# Substitutions in a nanobody against an *Asbolus verrucosus* DUF3421 protein

The target is a DUF3421 domain-containing protein from *Asbolus verrucosus*.

Target sequence: MEVKVPGYGVSTINRLIKLLCTHEIARFSWMRTNAENFHADMINKHPVVGGYDHVENKGVMNIGRVMYQGILKIGNVAAYYSENVRLYFPHNDQEKNTRVYEVLIYDKSPLYLSKLV

Starting nanobody, numbered sequentially rather than by an antibody scheme: EVQLVESGGGLVQPGGSLRLSCAASGSKIKLYDNAWYRQAPGKGRELVAGIDFKGNLKYADSVKGRFTISRDNAKNTLYLQMNSLRPEDTAVYYCAFNDDGGFDEDDFKYWGQGTLVTVSS

Co-folded model of the target and the binder:
């Protein structure tokens, strides 16, 4: 009945807590994307790593969110797929997925320089 | 914009067969969860068969063993093969595509206009 992917959900929440508590001037923002355009949309972007798929070492998962049935859901973007990159999130003790979502982006540029350009 | 057009409906005798087609345009069928729904006169719309983006299948109990959902990604077309048809299969059949994985009717955003299937002597 209950099988939890190591690092899924809990790791994502812990990373968000760390990001919110930093004194770093760097900016975090949510960027809308979809399963078919994820990799193209991420060119020259720095999506935040939310964890890794530990079962088969499949690769990096990013942090994403979606408004599902009026509730904001946080989950893992399966970026290790080359195409059809979906956001996976828990809902009522089941894993749901969605094609259109937002991904958490970290802006590495100096804050002062990003405002000048 | 995703557009769906059903075809293949008609009048058939009990025990007969029909194959419904749903031609999709504006996006690729494989990016979505796909389903057939039907609505009999005076009744609500109900799931008949679904195929998710990974290829997993779901059937209503009333059609298991008689109906087969399939898709042809090269033709961008969803199919419903209906065998051993019964009068209670009479309904307007709709194809539908869903962005949010699963087969909850309320999650489906893209619908065809429907095709009428009538099973009678």
């Amino acid at each position: 009945m209950e099988v939890k992917v190591p690092g899924y959900g809990v790791s994502t929440i812990n990373r968000l807590i760390k990001l919110l508590c930093t004194h770093e001037i760097a900016r975090f923002s949510w960027m809308r994307t979809n399963a078919e355009n994820f990799h193209a949309d991420m060119i020259n972007k720095h999506p935040v790593v939310g964890g890794y798929d530990h079962v088969e070492n499949k690769g990096v998962m990013n942090i994403g969110r979606v408004m599902y049935q009026g509730i904001l859901k946080i989950g893992n973007v399966a970026a290790y797929y080359s195409e059809n990159v979906r956001l996976y999130f828990p809902h009522n003790d089941q894993e749901k997925n969605t094609r259109v979502y937002e991904v958490l982006i970290y802006d590495k540029s100096p804050l002062y320089l990003s405002k000048l350009v | 914009e995703v557009q769906l057009v059903e075809s293949g409906g008609g009048l058939v005798q009990p025990g007969g067969s029909l194959r419904l087609s749903c031609a999709a345009s504006g996006s690729k069928i494989k990016l979505y969860d796909n389903a057939w729904y039907r609505q009999a006169p005076g009744k609500g719309r109900e799931l008949v068969a679904g195929i998710d983006f990974k290829g997993n299948l779901k059937y209503a109990d009333s059609v298991k063993g008689r109906f087969t959902i399939s898709r042809d990604n090269a033709k961008n077309t969803l199919y419903l093969q209906m065998n051993s048809l019964r009068p209670e299969d009479t309904a307007v059949y709709y194809c539908a595509f869903n962005d949010d994985g699963g087969f909850d009717e309320d999650d489906f955003k893209y619908w065809g206009q429907g095709t009428l299937v009538t099973v009678s002597s």

All structures, gains, losses and neutral effects described here are computed estimates, not measurements.

## Trial 1: G101N

Binder G101, in CDR3, hydrogen-bonds through its backbone to target K96 and N97. With asparagine here, predicted binding is greatly improved. N101 preserves those bonds, rests against both residues and adds side-chain hydrogen bonds to K96 and the N97 backbone, while binder D99 gains a backbone bond to target T98. The side chain probably reinforces an existing main-chain pairing. This design becomes the parent.

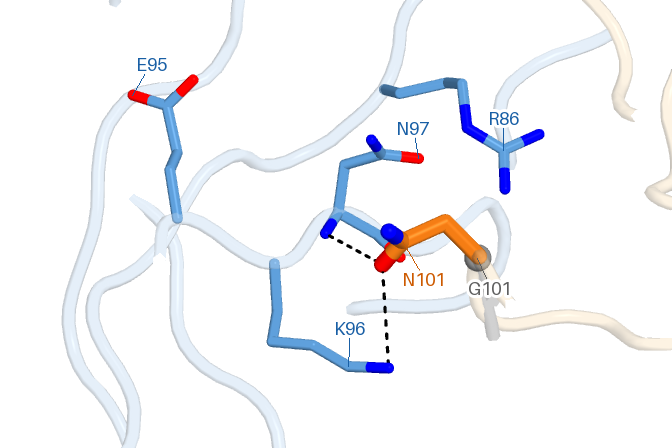
G101N beside target R86, E95, K96 and N97, with the old residue gray, the new side chain orange and target residues blue. Each close-up shows one of several predicted models, with close polar atoms joined by dashes; some don't hold up in repeat predictions, and the text doesn't count them.

## Trial 2: L31N and D99S

Binder L31, in CDR1, touches target E36 and N84 and bonds through its backbone to R86. Binder D99 makes backbone bonds to target R86, T98 and R99, plus a salt bridge to R99. The double variant is expected to be a much weaker binder. It cannot be reliably placed on the target. Loss of nonpolar surface, charge or both could be responsible.

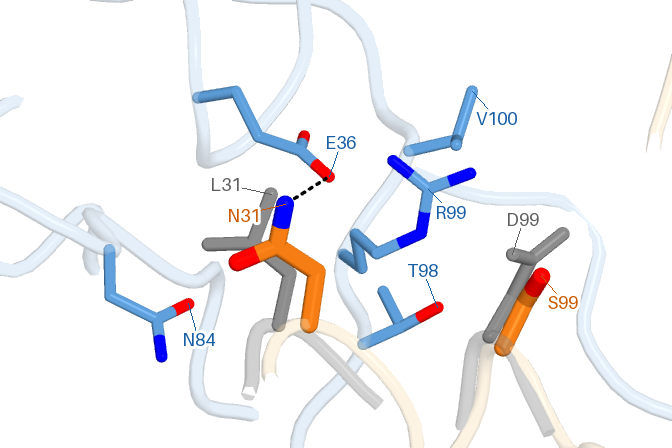
L31N and D99S with target E36, N84, T98, R99 and V100.

## Trial 3: D107H

In CDR3, binder D107 lies against target Y68 and hydrogen-bonds to it. Histidine underperforms the parent in silico. Its contacts move to target Q69, which apparently does not compensate for leaving Y68.

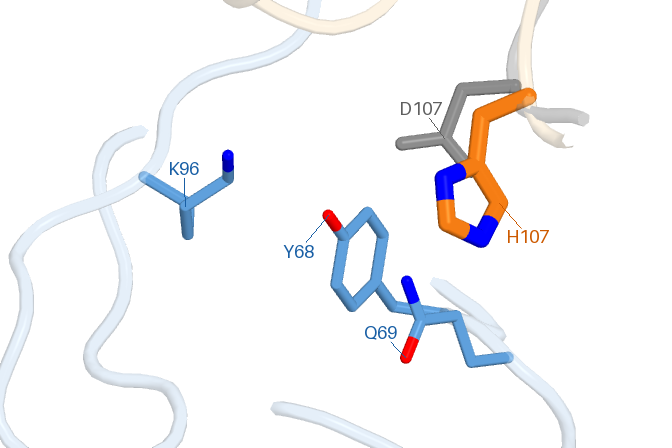
D107H with target Y68, Q69 and K96.

## Trial 4: D107I

Isoleucine replaces the same aspartate, the partner of target Y68. The result is a poorer predicted binder. I107 only grazes target Y68 and Q69, and binder D99 sits less snugly against target R99. Both substitutions at 107 remove the hydrogen bond to Y68, suggesting that it matters.

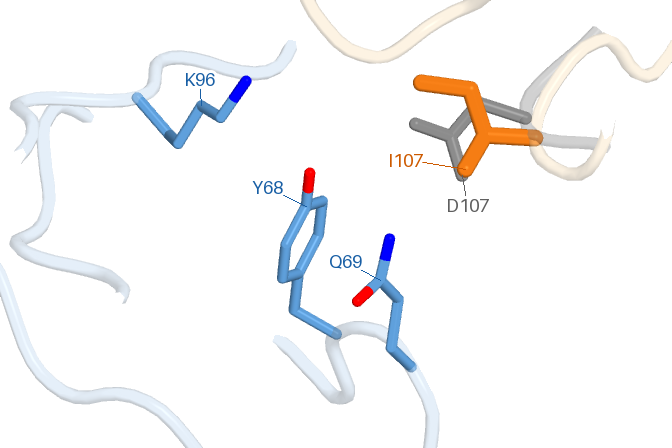
D107I with target Y68, Q69 and K96.

## Trial 5: Y32P

Binder Y32, in CDR1, leans on target R99 and hydrogen-bonds to it. Proline is predicted to be strongly deleterious. No dependable model of the complex emerges. Proline removes both ring and hydroxyl, and its constrained backbone may also distort the loop.

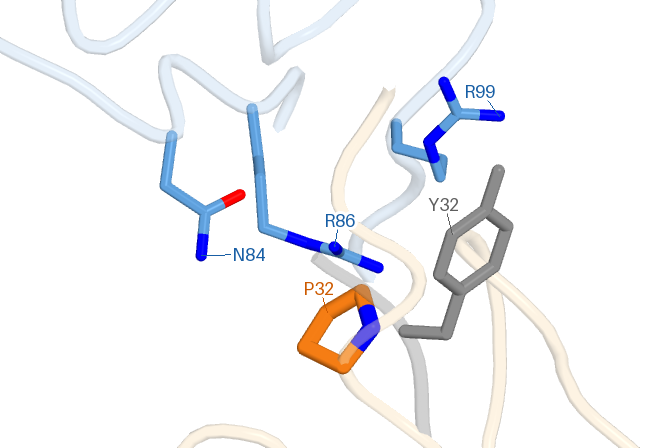
Y32P, overlaid on the parent's pose, with target N84, R86 and R99.

## Trial 6: D99Y

Binder D99 engages target R99 through both backbone and charge, and also bonds to R86 and T98. With tyrosine, predicted binding is sharply reduced. The nanobody's position becomes uncertain, plausibly because a bulky neutral ring cannot replace a compact carboxylate facing arginine.

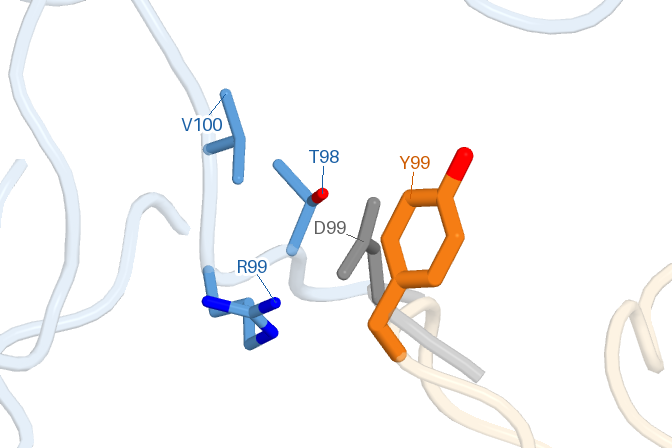
D99Y with target T98, R99 and V100.

## Trial 7: Y32N and N101D

In the parent, Y32 contacts target R99, while N101 holds target K96 and N97. Changing both gives a far poorer predicted binder. The model settles on no trustworthy arrangement, so the effect of the missing ring cannot be separated from that of the added charge.

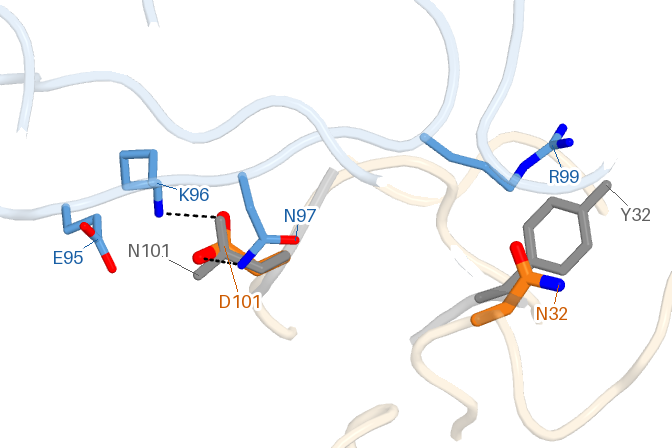
Y32N and N101D with target E95, K96, N97 and R99.

## Trial 8: D99Y and D100N

Binder D99 pairs with target R99, and its neighbour D100 touches target Y68 and hydrogen-bonds to T98. This variant underperforms by a wide margin in silico. Again the binding mode is unresolved. D99Y alone behaves similarly, so little can be inferred about D100N.

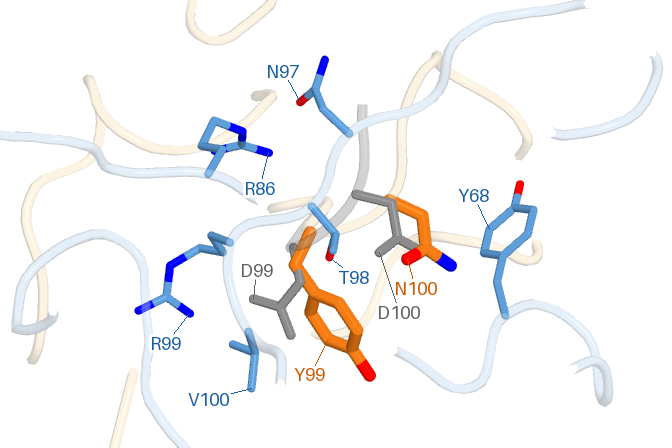
D99Y and D100N, overlaid on the parent's pose, with target Y68, R86, N97, T98, R99 and V100.

## Trial 9: L31Y

Binder L31 rests on target E36 and N84, with its backbone bonded to R86. The tyrosine variant is expected to be a stronger binder. Y31 keeps the same contacts, so they do not explain the gain, although a broad ring with a polar tip may suit this polar surface better than leucine. L31Y joins G101N in the parent.

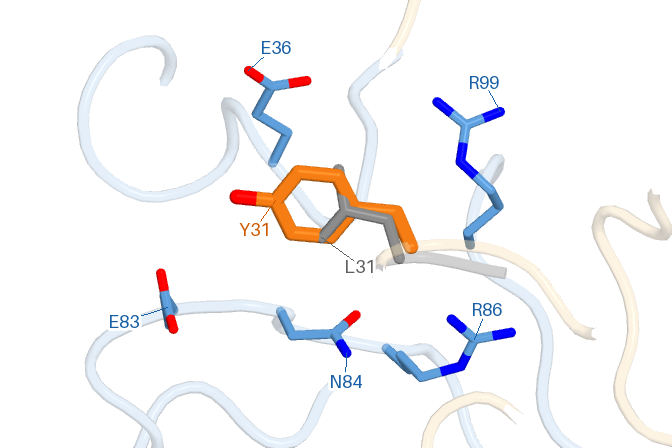
L31Y with target E36, E83, N84, R86 and R99.

## Trial 10: N101T

Binder N101 fits against target K96 and N97 and hydrogen-bonds to both. Threonine is predicted to be highly deleterious. T101 adds a hydrogen bond to N97, which binder F53 now also touches, but loses its own close fit there and its backbone bond to K96. Binder D99 and D107 also loosen against target R99 and Y68, respectively. Branching next to the backbone may disturb the seating of CDR3.

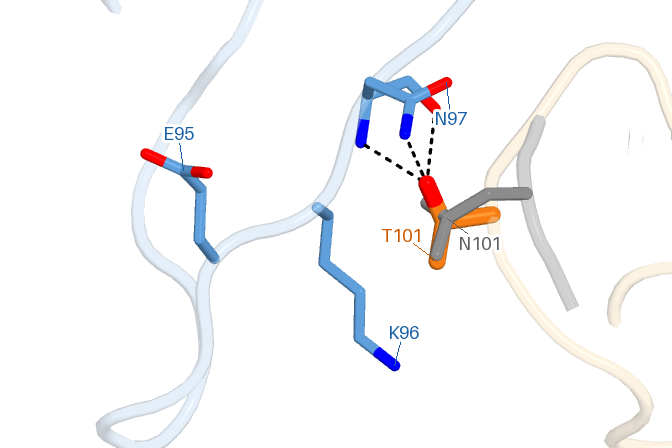
N101T with target E95, K96 and N97.

## Trial 11: D100F and N101S

Binder D100 contacts target Y68 and T98, and binder N101 contacts target K96 and N97. Together, the substitutions outperform the parent in silico. F100 gives up the hydrogen bond to T98 but nestles among target V66, Y68, F89 and T98. S101 retains the bonds to K96 and N97, while binder D99 loses its backbone bond to target R86. Covering a largely hydrophobic patch is a plausible source of the gain, though neither substitution is tested alone. Both are carried forward.

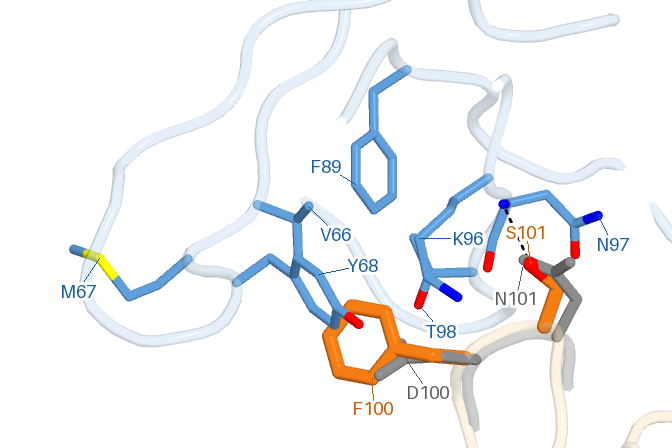
D100F and N101S with target V66, M67, Y68, F89, K96, N97 and T98.

## Trial 12: I29V and D52T

Neither binder I29, in CDR1, nor D52, in CDR2, touches the target consistently. Predicted binding is essentially unchanged. The replacements also make no lasting contact, which probably explains their neutrality, and the parent is retained.

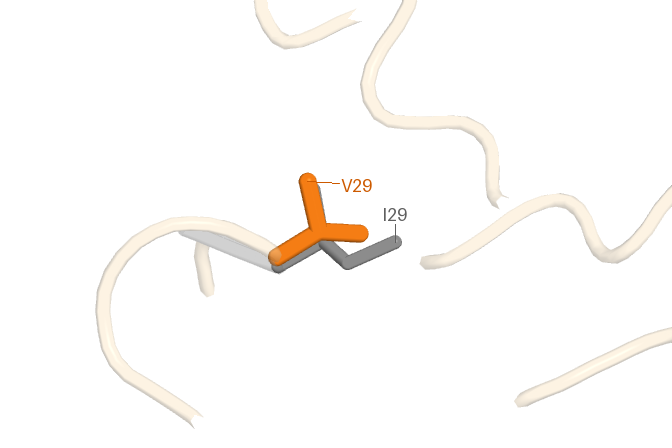
I29V, with no target residue near enough to draw.

## Trial 13: D99Q

Binder D99 has backbone bonds to target T98 and R99 and a salt bridge to R99. Glutamine yields a poorer predicted binder. Only the bond to T98 survives. Aspartate's charge and short reach seem to support the main-chain pairing with R99 as well as the ionic contact.

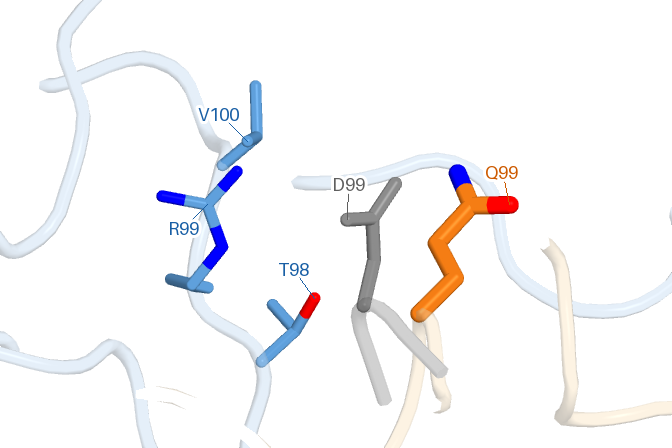
D99Q with target T98, R99 and V100.

## Trial 14: F100N

Binder F100 covers target V66, Y68, F89 and T98. With asparagine, predicted binding is reduced. N100 touches Y68 and hydrogen-bonds to T98, much as aspartate did, and binder D99 regains its backbone bond to target R86. These polar gains apparently cannot offset losing V66 and F89. Because S101 is held constant, the comparison supports a contribution from the phenyl ring itself.

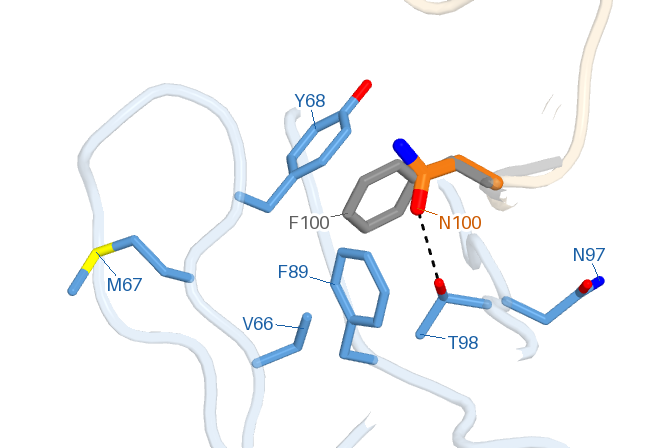
F100N with target V66, M67, Y68, F89, N97 and T98.

## Trial 15: F53R

In CDR2, binder F53 lies against target R86. Arginine is predicted to be about neutral. R53 hydrogen-bonds to target Y88 and N97 but brings a positive charge beside R86. Elsewhere, binder Y31 and Y110 gain contacts with target R99, binder Y32 loses its hydrogen bond there, and binder D99 trades a backbone bond with target T98 for one with R86. Gains and costs may cancel, and the parent stands.

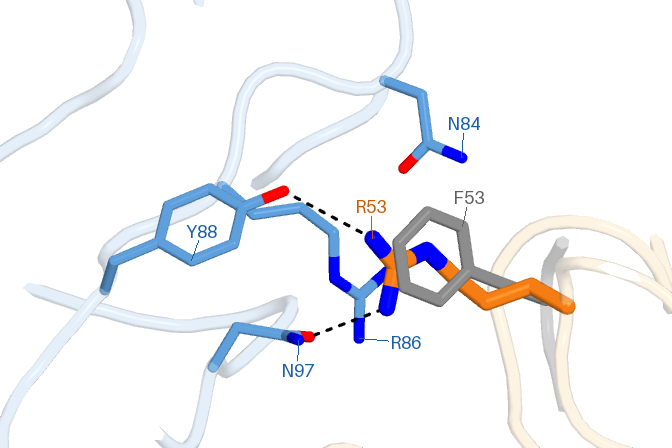
F53R with target N84, R86, Y88 and N97.

## Trial 16: F53N

Asparagine replaces the binder ring that meets target R86. Predicted binding stays much the same. N53 still touches R86 and hydrogen-bonds to target N84, while binder D99 recovers its backbone bond to R86. The ring appears dispensable, but the substitution is not adopted.

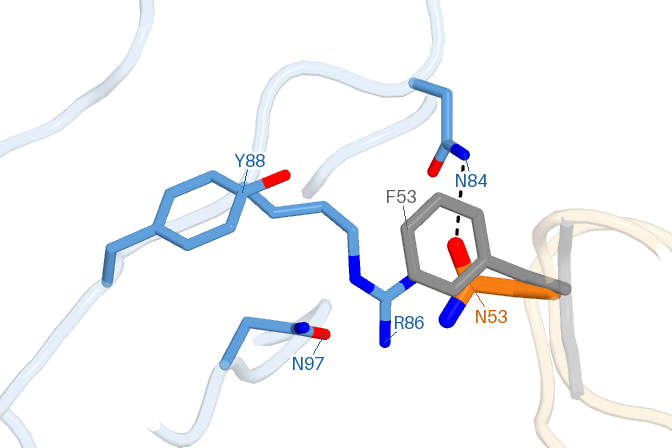
F53N with target N84, R86, Y88 and N97.

## Trial 17: F53Y

This substitution adds a hydroxyl to binder F53, next to target R86. The variant roughly matches the parent in silico. Y53 keeps that contact and hydrogen-bonds to target Y88, a bond that may merely replace one to water. The parent keeps F53.

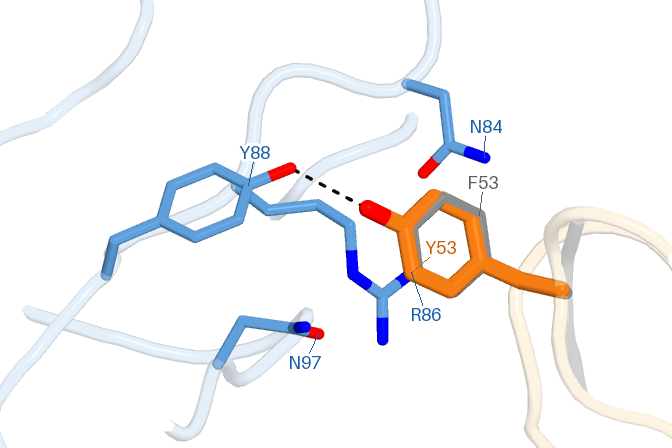
F53Y with target N84, R86, Y88 and N97.

## Trial 18: G102W

Binder G102, in CDR3, makes only glancing contact with target K96. The tryptophan variant is expected to be a weaker binder. W102 spreads over target Q94, E95 and K96, binder K30 gains a backbone bond to target N84, and binder D107 forms a salt bridge with K96. These added contacts do not account for the loss; the loop may need glycine's flexibility.

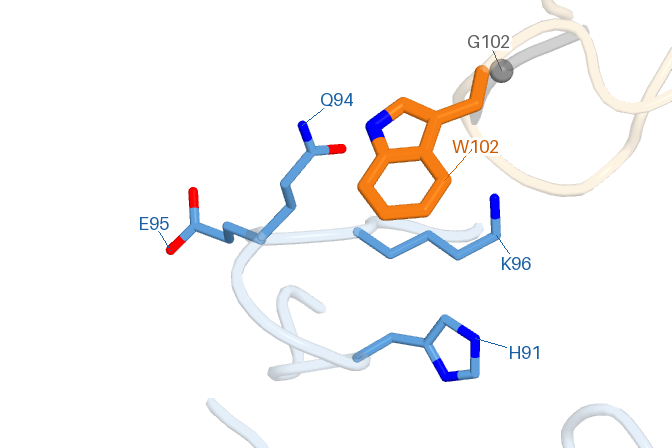
G102W with target H91, Q94, E95 and K96.

## The final design: L31Y, D100F and G101S

The best design comes from trial 11. It is a far better predicted binder than the start, and its interface is modelled with confidence.

Final sequence: EVQLVESGGGLVQPGGSLRLSCAASGSKIKYYDNAWYRQAPGKGRELVAGIDFKGNLKYADSVKGRFTISRDNAKNTLYLQMNSLRPEDTAVYYCAFNDFSGFDEDDFKYWGQGTLVTVSS

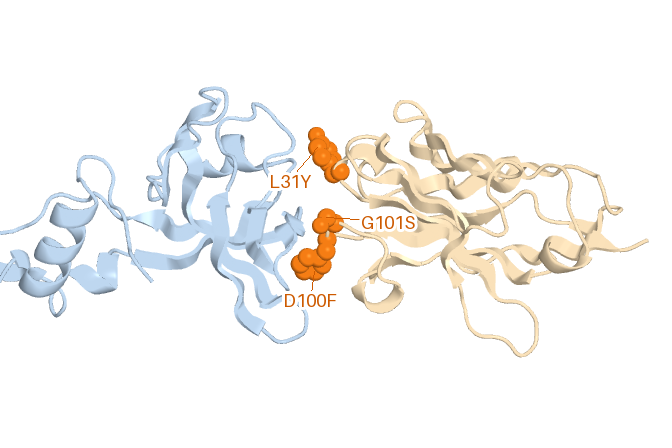
The final complex, with the target pale blue, the binder pale orange and side chains that differ from the start as orange spheres.

## What this target wants from a binder

The predictions favor a CDR3 whose backbone pairs with the target strand from K96 to R99. On the binder, they favor aspartate at 99 facing target R99, and phenylalanine at 100 over target V66, Y68 and F89. Position 101 suits a small polar residue without beta branching: asparagine, or serine alongside F100. Glycine is preferred at 102, and aspartate at 107 for its bond to target Y68.

In CDR1, the favored design places Y31 against target E36 and N84, and Y32 against target R99. Binder K30 and Y31 also reach target E83 in the final model, by a salt bridge and a hydrogen bond respectively. Binder position 53 accepts aromatic, amide and basic side chains about equally.

The predictions argue against removing the charge at 99, and against proline at 32, a small polar residue at 100, threonine at 101, tryptophan at 102, and histidine or isoleucine at 107. Extra contacts alone are a poor guide, since those added at 53 and 102 bring no predicted gain.